User: Which surface of the target does this nanobody cover?

The target is a muconolactone isomerase domain-containing protein from Tannerella: MTEYYLLECMIPDELPDKQFVESTKALLSFSRLMKCPCRQVQGENYWLVELPADQYAFCEAINAFEAFCPLYQIAHSLQYYPVETCPIRVK

The starting nanobody is: QVQLAETGGGLVQPGGARTLSCAASESSFSSILMGWYRQAPGKPRELVAEIVNNRAADYGDSLKGRFTISRDNAANTVNLQMNNLAPEDTALYYCNAWLFRGGTLQEYWGQGTQVTVSS

The two are predicted to dock like this:
Amino acid sequence: MTEYYLLECMIPDELPDKQFVESTKALLSFSRLMKCPCRQVQGENYWLVELPADQYAFCEAINAFEAFCPLYQIAHSLQYYPVETCPIRVK
Amino acid sequence: QVQLAETGGGLVQPGGARTLSCAASESSFSSILMGWYRQAPGKPRELVAEIVNNRAADYGDSLKGRFTISRDNAANTVNLQMNNLAPEDTALYYCNAWLFRGGTLQEYWGQGTQVTVSS
């Protein structure tokens, strides 16, 4: 895990067990599909997703996760996103 | 290499019960997501139950209340308790696990254990 380009994903503890399990599986599967390795933070329902370092690939991945996460009630926060350098948004 | 081993299959009378167990080949069992799937002849593989940490989900309305997944951390196993078995439950049952190995999350499947419910 690099200190750059991390997406923190949180699956709410308040979800019923079935929904919590389904959201967790969905996140793991989507991370694999996007080739963005993920890790569980110890003792919590939090996940860190490593985003690509390439600026174009980074923008594609973050856009994909932003569309994906609400479908499964996954809260997300970008920890190391260089906002002013996303070429897809500027163009 | 990690291998998953299912045990507990076999021949069962209708109305009977079985507990399937899944263990990893290594002494320490570290997993994030574990599940049981089944596949009957001529049918697609279907999800039966999953567990994340201590939170379990079961699937299929006809399975509700009959099949319970649980984790035994002391024994390093994930178990599927099956009750009131019927011939429709005859299938090859597979364990699936997402394990953290070498800093990456990887998915593993067992070879499967046959459960046969016959009159």

Expert: It covers a helical face, where nonpolar Phe20, Val21 and Leu28 lie among charged Asp17, Lys18, Lys25 and Arg32, along with neighbouring strands and loops. Numbering runs sequentially along each chain and follows no antibody scheme. All structures and outcomes here are computed, not measured.

User: What does F100L in CDR3 do?

Expert: It is predicted to impair binding. Leucine rests against target Arg39 just as phenylalanine does. Elsewhere, binder Arg55 trades contacts with target Leu15 and Asp17 for a salt bridge to Asp13, but these mixed shifts offer no clear explanation. Phe100 stays.

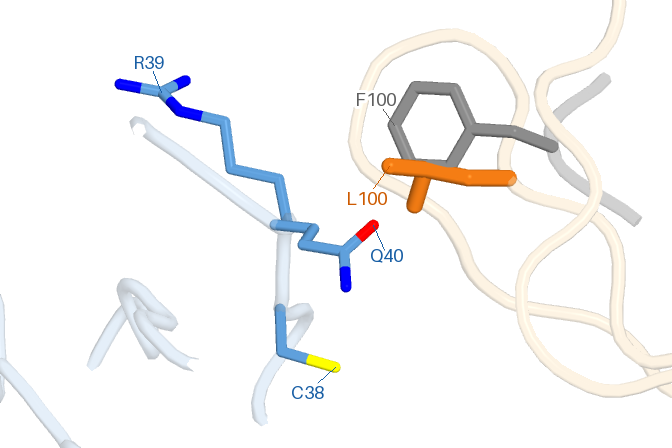
F100L near target Cys38, Arg39 and Gln40, with the old side chain gray, the new one orange and target residues blue. Throughout, dashed lines are the polar contacts of just the one model drawn; the discussion ignores those that don't recur across predictions.

User: What about S28N in CDR1, with T104L and L105V in CDR3?

Expert: This mutant comes out ahead in the prediction. Leu104 reaches target Lys35 and Pro37, where threonine has no steady partner. Val105 keeps target Leu28 and adds Arg32, while binder position 28 stays out of contact. Added nonpolar contact may explain the gain, though no edit is isolated. All three carry forward.

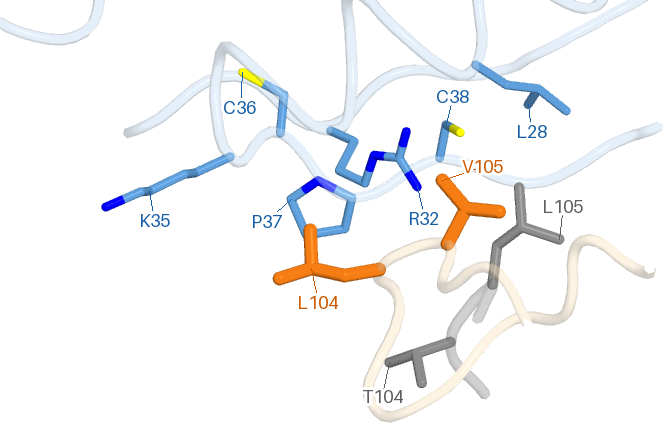
T104L and L105V beside target Leu28, Arg32, Lys35 and Pro37.

User: And N53L and R55A in CDR2, with F100Y?

Expert: Predicted affinity decreases sharply. In the best design so far, Asn53 hydrogen-bonds to target Gln40, Arg55 holds target Asp13 by a salt bridge and a hydrogen bond, and Phe100 meets target Cys38 and Trp47. The mutant cannot be placed reliably, so lost polar anchoring is only a plausible cause. The edits are dropped.

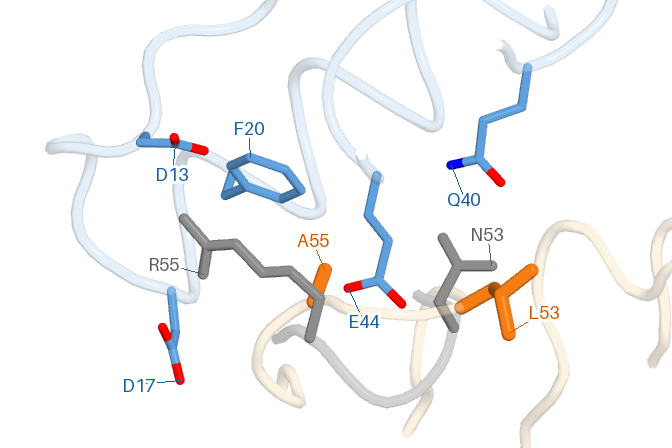
N53L and R55A laid onto the earlier pose, near target Asp13, Asp17, Gln40 and Glu44.

User: How does R55Y fare alone?

Expert: It is predicted to be severely damaging and is discarded. Tyrosine touches target Glu44 but loses arginine's hold on Asp13 and Phe20. Hydrogen bonds from binder Asn53 to target Gln40 and from binder Gly103 to target Cys38 also vanish. The long, positive side chain probably anchors the nanobody at this acidic patch.

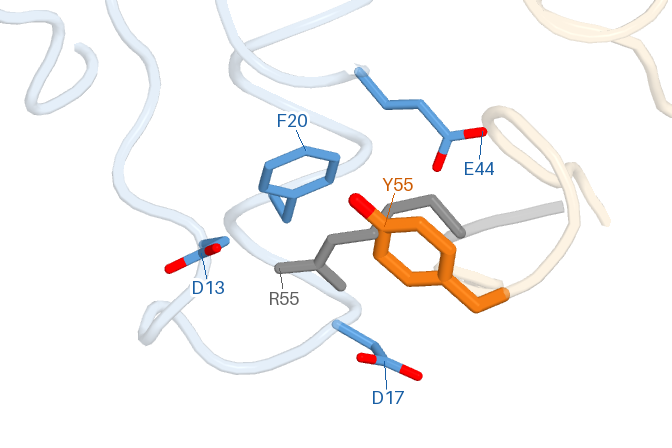
R55Y among target Asp13, Asp17, Phe20 and Glu44.

User: What about L33V, V52I and F100Y, one in each CDR?

Expert: The modelled interface deteriorates greatly. The shorter Val33 loses target Lys25, while Ile52 retains target Val21 and Thr24. Tyr100 leaves target Cys38 and Trp47 for Arg39 and a hydrogen bond to the Gln40 backbone. Poorer nonpolar packing may be responsible, but the edits cannot be separated, and none is kept.

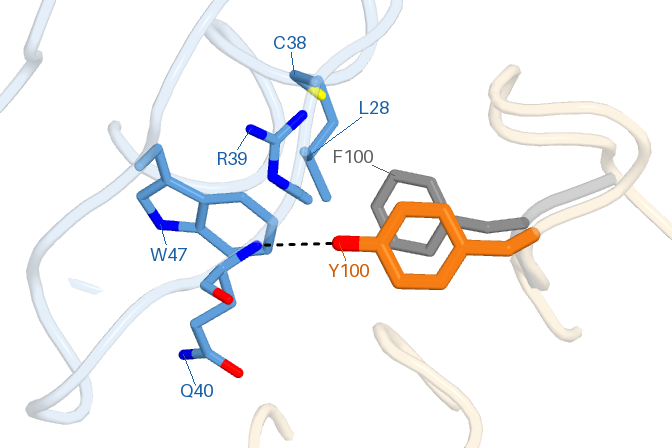
F100Y near target Cys38, Arg39, Gln40 and Trp47.

User: And I32S, R55L and E107W?

Expert: They come out far behind in the prediction, with no dependable binding arrangement, and are dropped. They remove CDR1 Ile32, which lies against target Gln40 and Trp47, and the charges that pair with target Asp13 and Arg32. R55Y makes the loss of arginine a likely contributor.

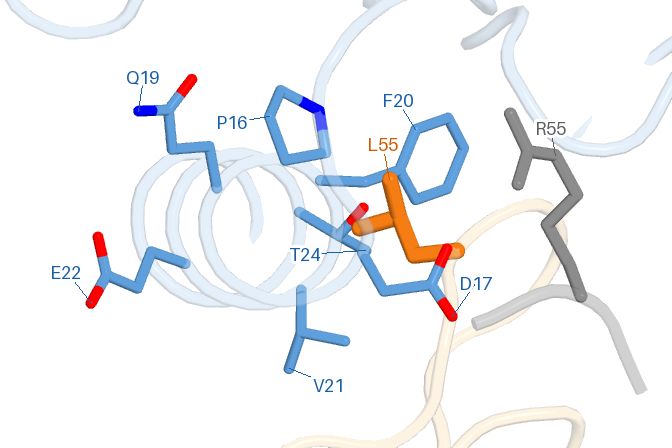
R55L laid onto the earlier pose, near target Asp17, Phe20 and Val21.

User: What does G103M in CDR3 do?

Expert: It is predicted to be tolerated, without a gain. Methionine preserves glycine's backbone hydrogen bond to target Cys38 and adds contact with Pro37 and Ile88. The backbone pairing seems to matter more than extra side-chain surface. Glycine stays.

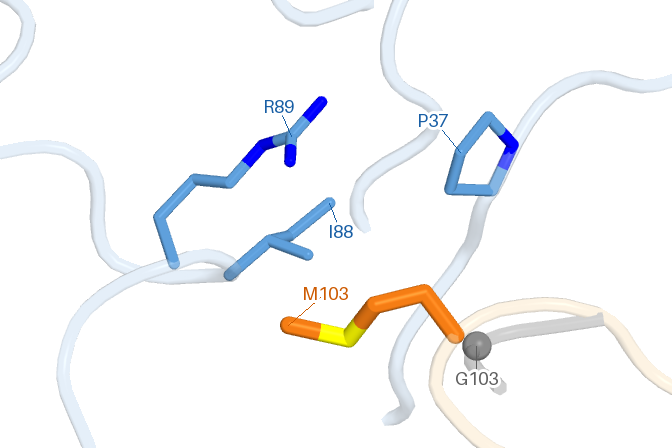
G103M beside target Pro37, Ile88 and Arg89.

User: And N53K?

Expert: Predicted affinity is about unchanged. Lysine exchanges the hydrogen bond to target Gln40 for a salt bridge to Glu44, while binder Arg55 loses its bridge to target Asp13. The gains and losses may cancel, and Asn53 stays.

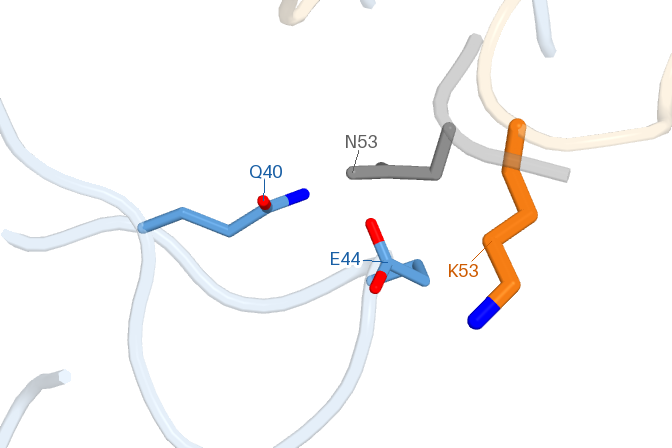
N53K with target Gln40 and Glu44.

User: What does F100L do in the best design so far?

Expert: Here it is predicted to improve binding and carries forward. Leucine keeps phenylalanine's contacts with target Cys38 and Trp47, and binder Ile32 gains target Leu28. In the starting design, position 100 faces target Arg39 instead. Leucine may suit this more hydrophobic setting, so the value of an edit can depend on earlier ones.

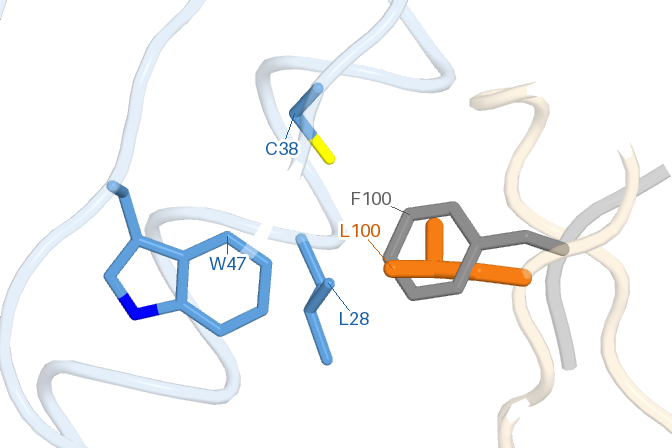
F100L beside target Leu28, Cys38 and Trp47.

User: How about D58N in CDR2?

Expert: It comes out about level in the prediction and is not adopted. Asparagine still lies against target Lys18 and Val21. Removing the charge costs a salt bridge to Lys18 but may relieve repulsion from target Glu22.

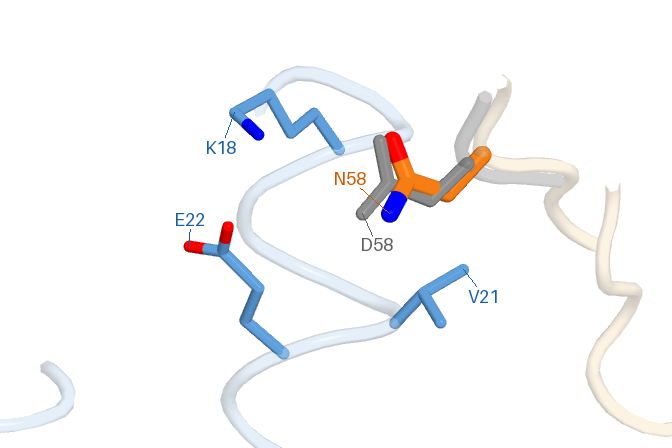
D58N near target Lys18, Val21 and Glu22.

User: And N54A and A57R in CDR2, with G103Y?

Expert: They are predicted to impair binding greatly and are discarded. Ala54 loses a faint contact with target Glu44, while Arg57 gains a salt bridge to target Asp17. Tyr103 touches target Pro37 but lacks the backbone bond to Cys38, and binder Val52 and Trp98 lose contacts too. Two bulky additions may unseat the loops, though bulk at 103 is tolerated with methionine.

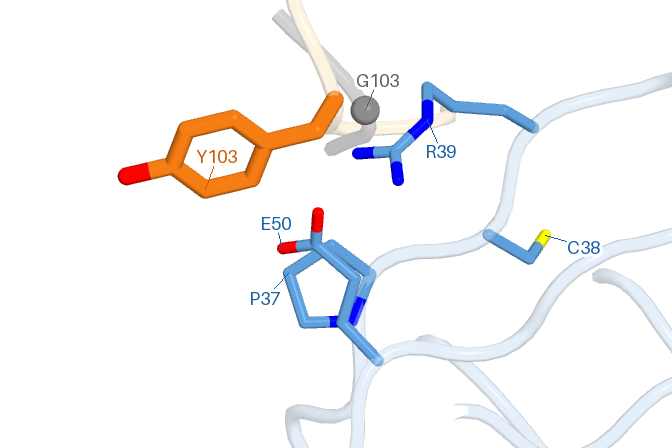
G103Y beside target Pro37, Cys38 and Arg39.

User: What about Y59I in CDR2?

Expert: The modelled interface holds about steady. Tyrosine only grazes target Lys18 and isoleucine has no stable partner, so little seems at stake. Target Arg32 exchanges binder Trp98 and Glu107 for a hydrogen bond to the Val105 backbone. The edit is not kept.

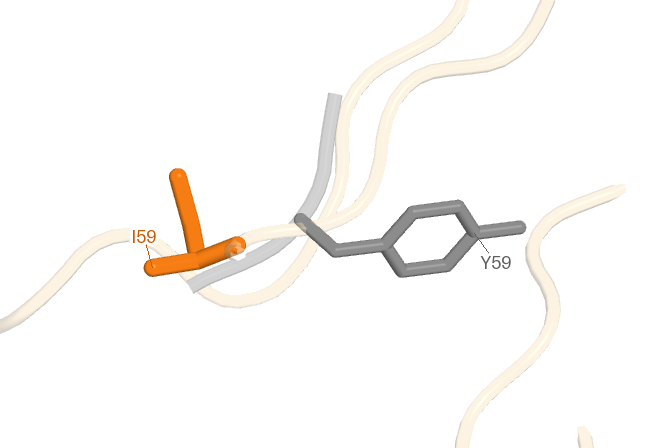
Y59I, with the old binder laid onto the new pose and no target residue close enough to draw.

User: And Y59F?

Expert: This too is predicted to be tolerated. Phenylalanine reaches target Lys18 and Glu22, and Arg32 changes partners in the same way. The hydroxyl appears dispensable, but removing it brings no advantage, so Tyr59 stays.

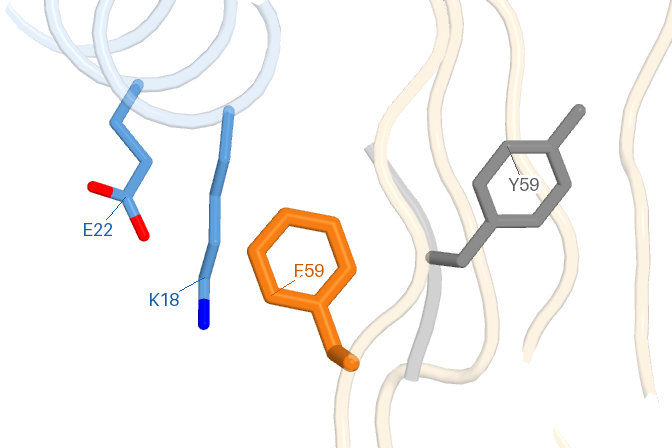
Y59F next to target Lys18 and Glu22.

User: What happens with R55H, Y59E and L100F?

Expert: Predicted affinity decreases, and the mutant is dropped. His55 hydrogen-bonds to target Asp13 and Asp17 but lacks the salt bridge that arginine now makes with Asp17. Glu59 pairs with target Lys18, and Phe100 adds target Leu28 and Arg39. Losing arginine and undoing F100L may outweigh these new contacts.

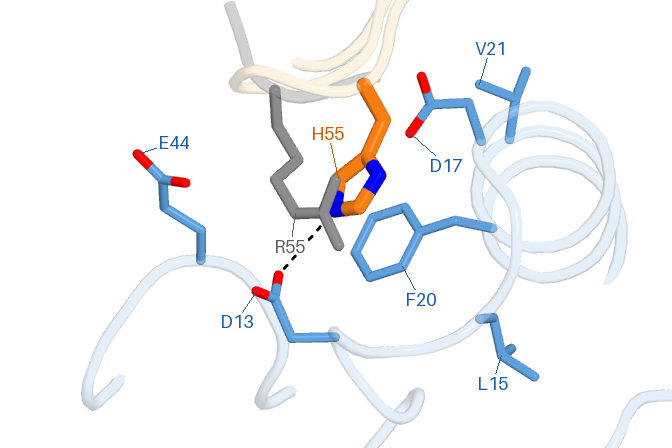
R55H among target Asp13, Asp17, Phe20 and Glu44.

User: And N54G and D58N, with L99I in CDR3?

Expert: The combination is predicted to be advantageous and carries forward. Gly54 still only brushes target Glu44, Asn58 gives up the salt bridge to target Lys18, and position 99 has no steady contact either way. Binder Leu104 gains target Lys35, and the Val105 backbone bonds to target Arg32, while binder Tyr37 and Trp98 lose contacts. Since D58N alone is neutral, altered loop shape may contribute, but the contacts do not settle it.

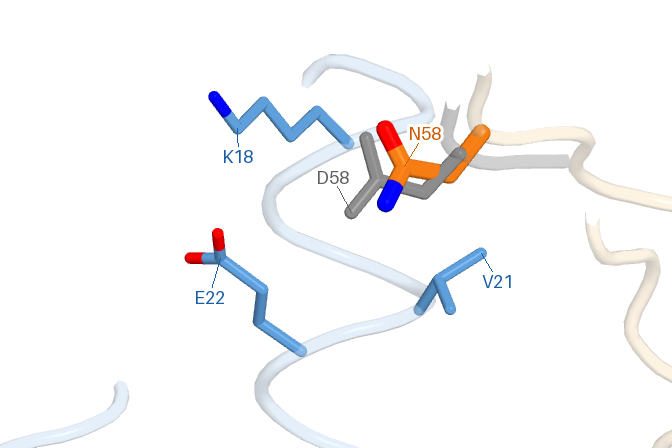
D58N beside target Lys18, Val21 and Glu22.

User: What does Q106D in CDR3 do?

Expert: Predicted affinity hardly moves, so Gln106 stays. Aspartate turns a glancing contact with target Arg32 into a salt bridge. The cost of stripping water from both charges may offset their attraction.

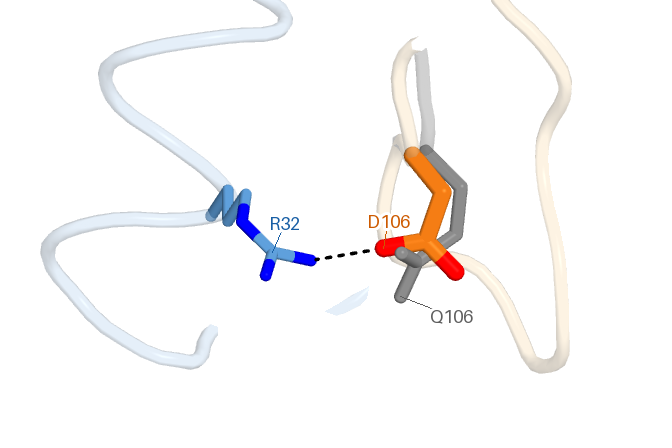
Q106D with target Arg32.

User: And L33I in CDR1?

Expert: It comes out roughly even in the prediction. Isoleucine, similar in size and equally nonpolar, lies along target Lys25 as leucine does. Leu33 stays.

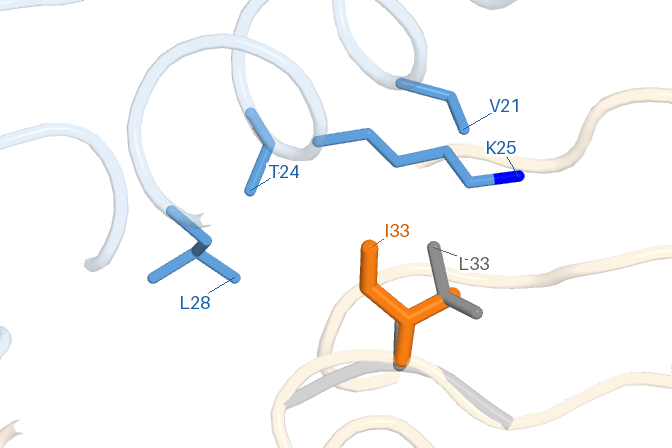
L33I near target Val21, Thr24, Lys25 and Leu28.

User: Which design is best overall?

Expert: The one carrying S28N, N54G, D58N, L99I, F100L, T104L and L105V. It comes out far ahead of the start in the prediction, with a confidently modelled interface.

Its sequence is: QVQLAETGGGLVQPGGARTLSCAASESNFSSILMGWYRQAPGKPRELVAEIVNGRAANYGDSLKGRFTISRDNAANTVNLQMNNLAPEDTALYYCNAWILRGGLVQEYWGQGTQVTVSS

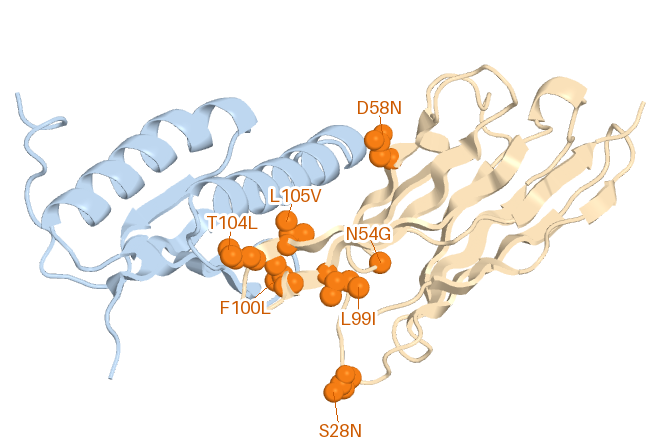
The whole final complex, with the target pale blue, the binder pale orange and side chains that differ from the start as orange spheres.

User: What does this target want from a binder?

Expert: The predictions favor arginine at binder position 55, facing target Asp13 and Asp17. Along the helical face, they favor nonpolar side chains at binder positions 32, 33, 52, 98 and 105, with binder Glu50 pairing with target Lys25. In CDR3, the favored arrangement has Leu104 against target Lys35 and Pro37, the backbone of 103 bonded to target Cys38, and leucine at 100 once that position faces target Trp47.

Binder positions 53, 58, 59 and 106 accept some variation, and a new salt bridge alone brings no predicted gain at 53 or 106. The predictions argue against replacing Arg55 and, less certainly, against combinations that put tyrosine at 100 or break the backbone pairing with target Cys38.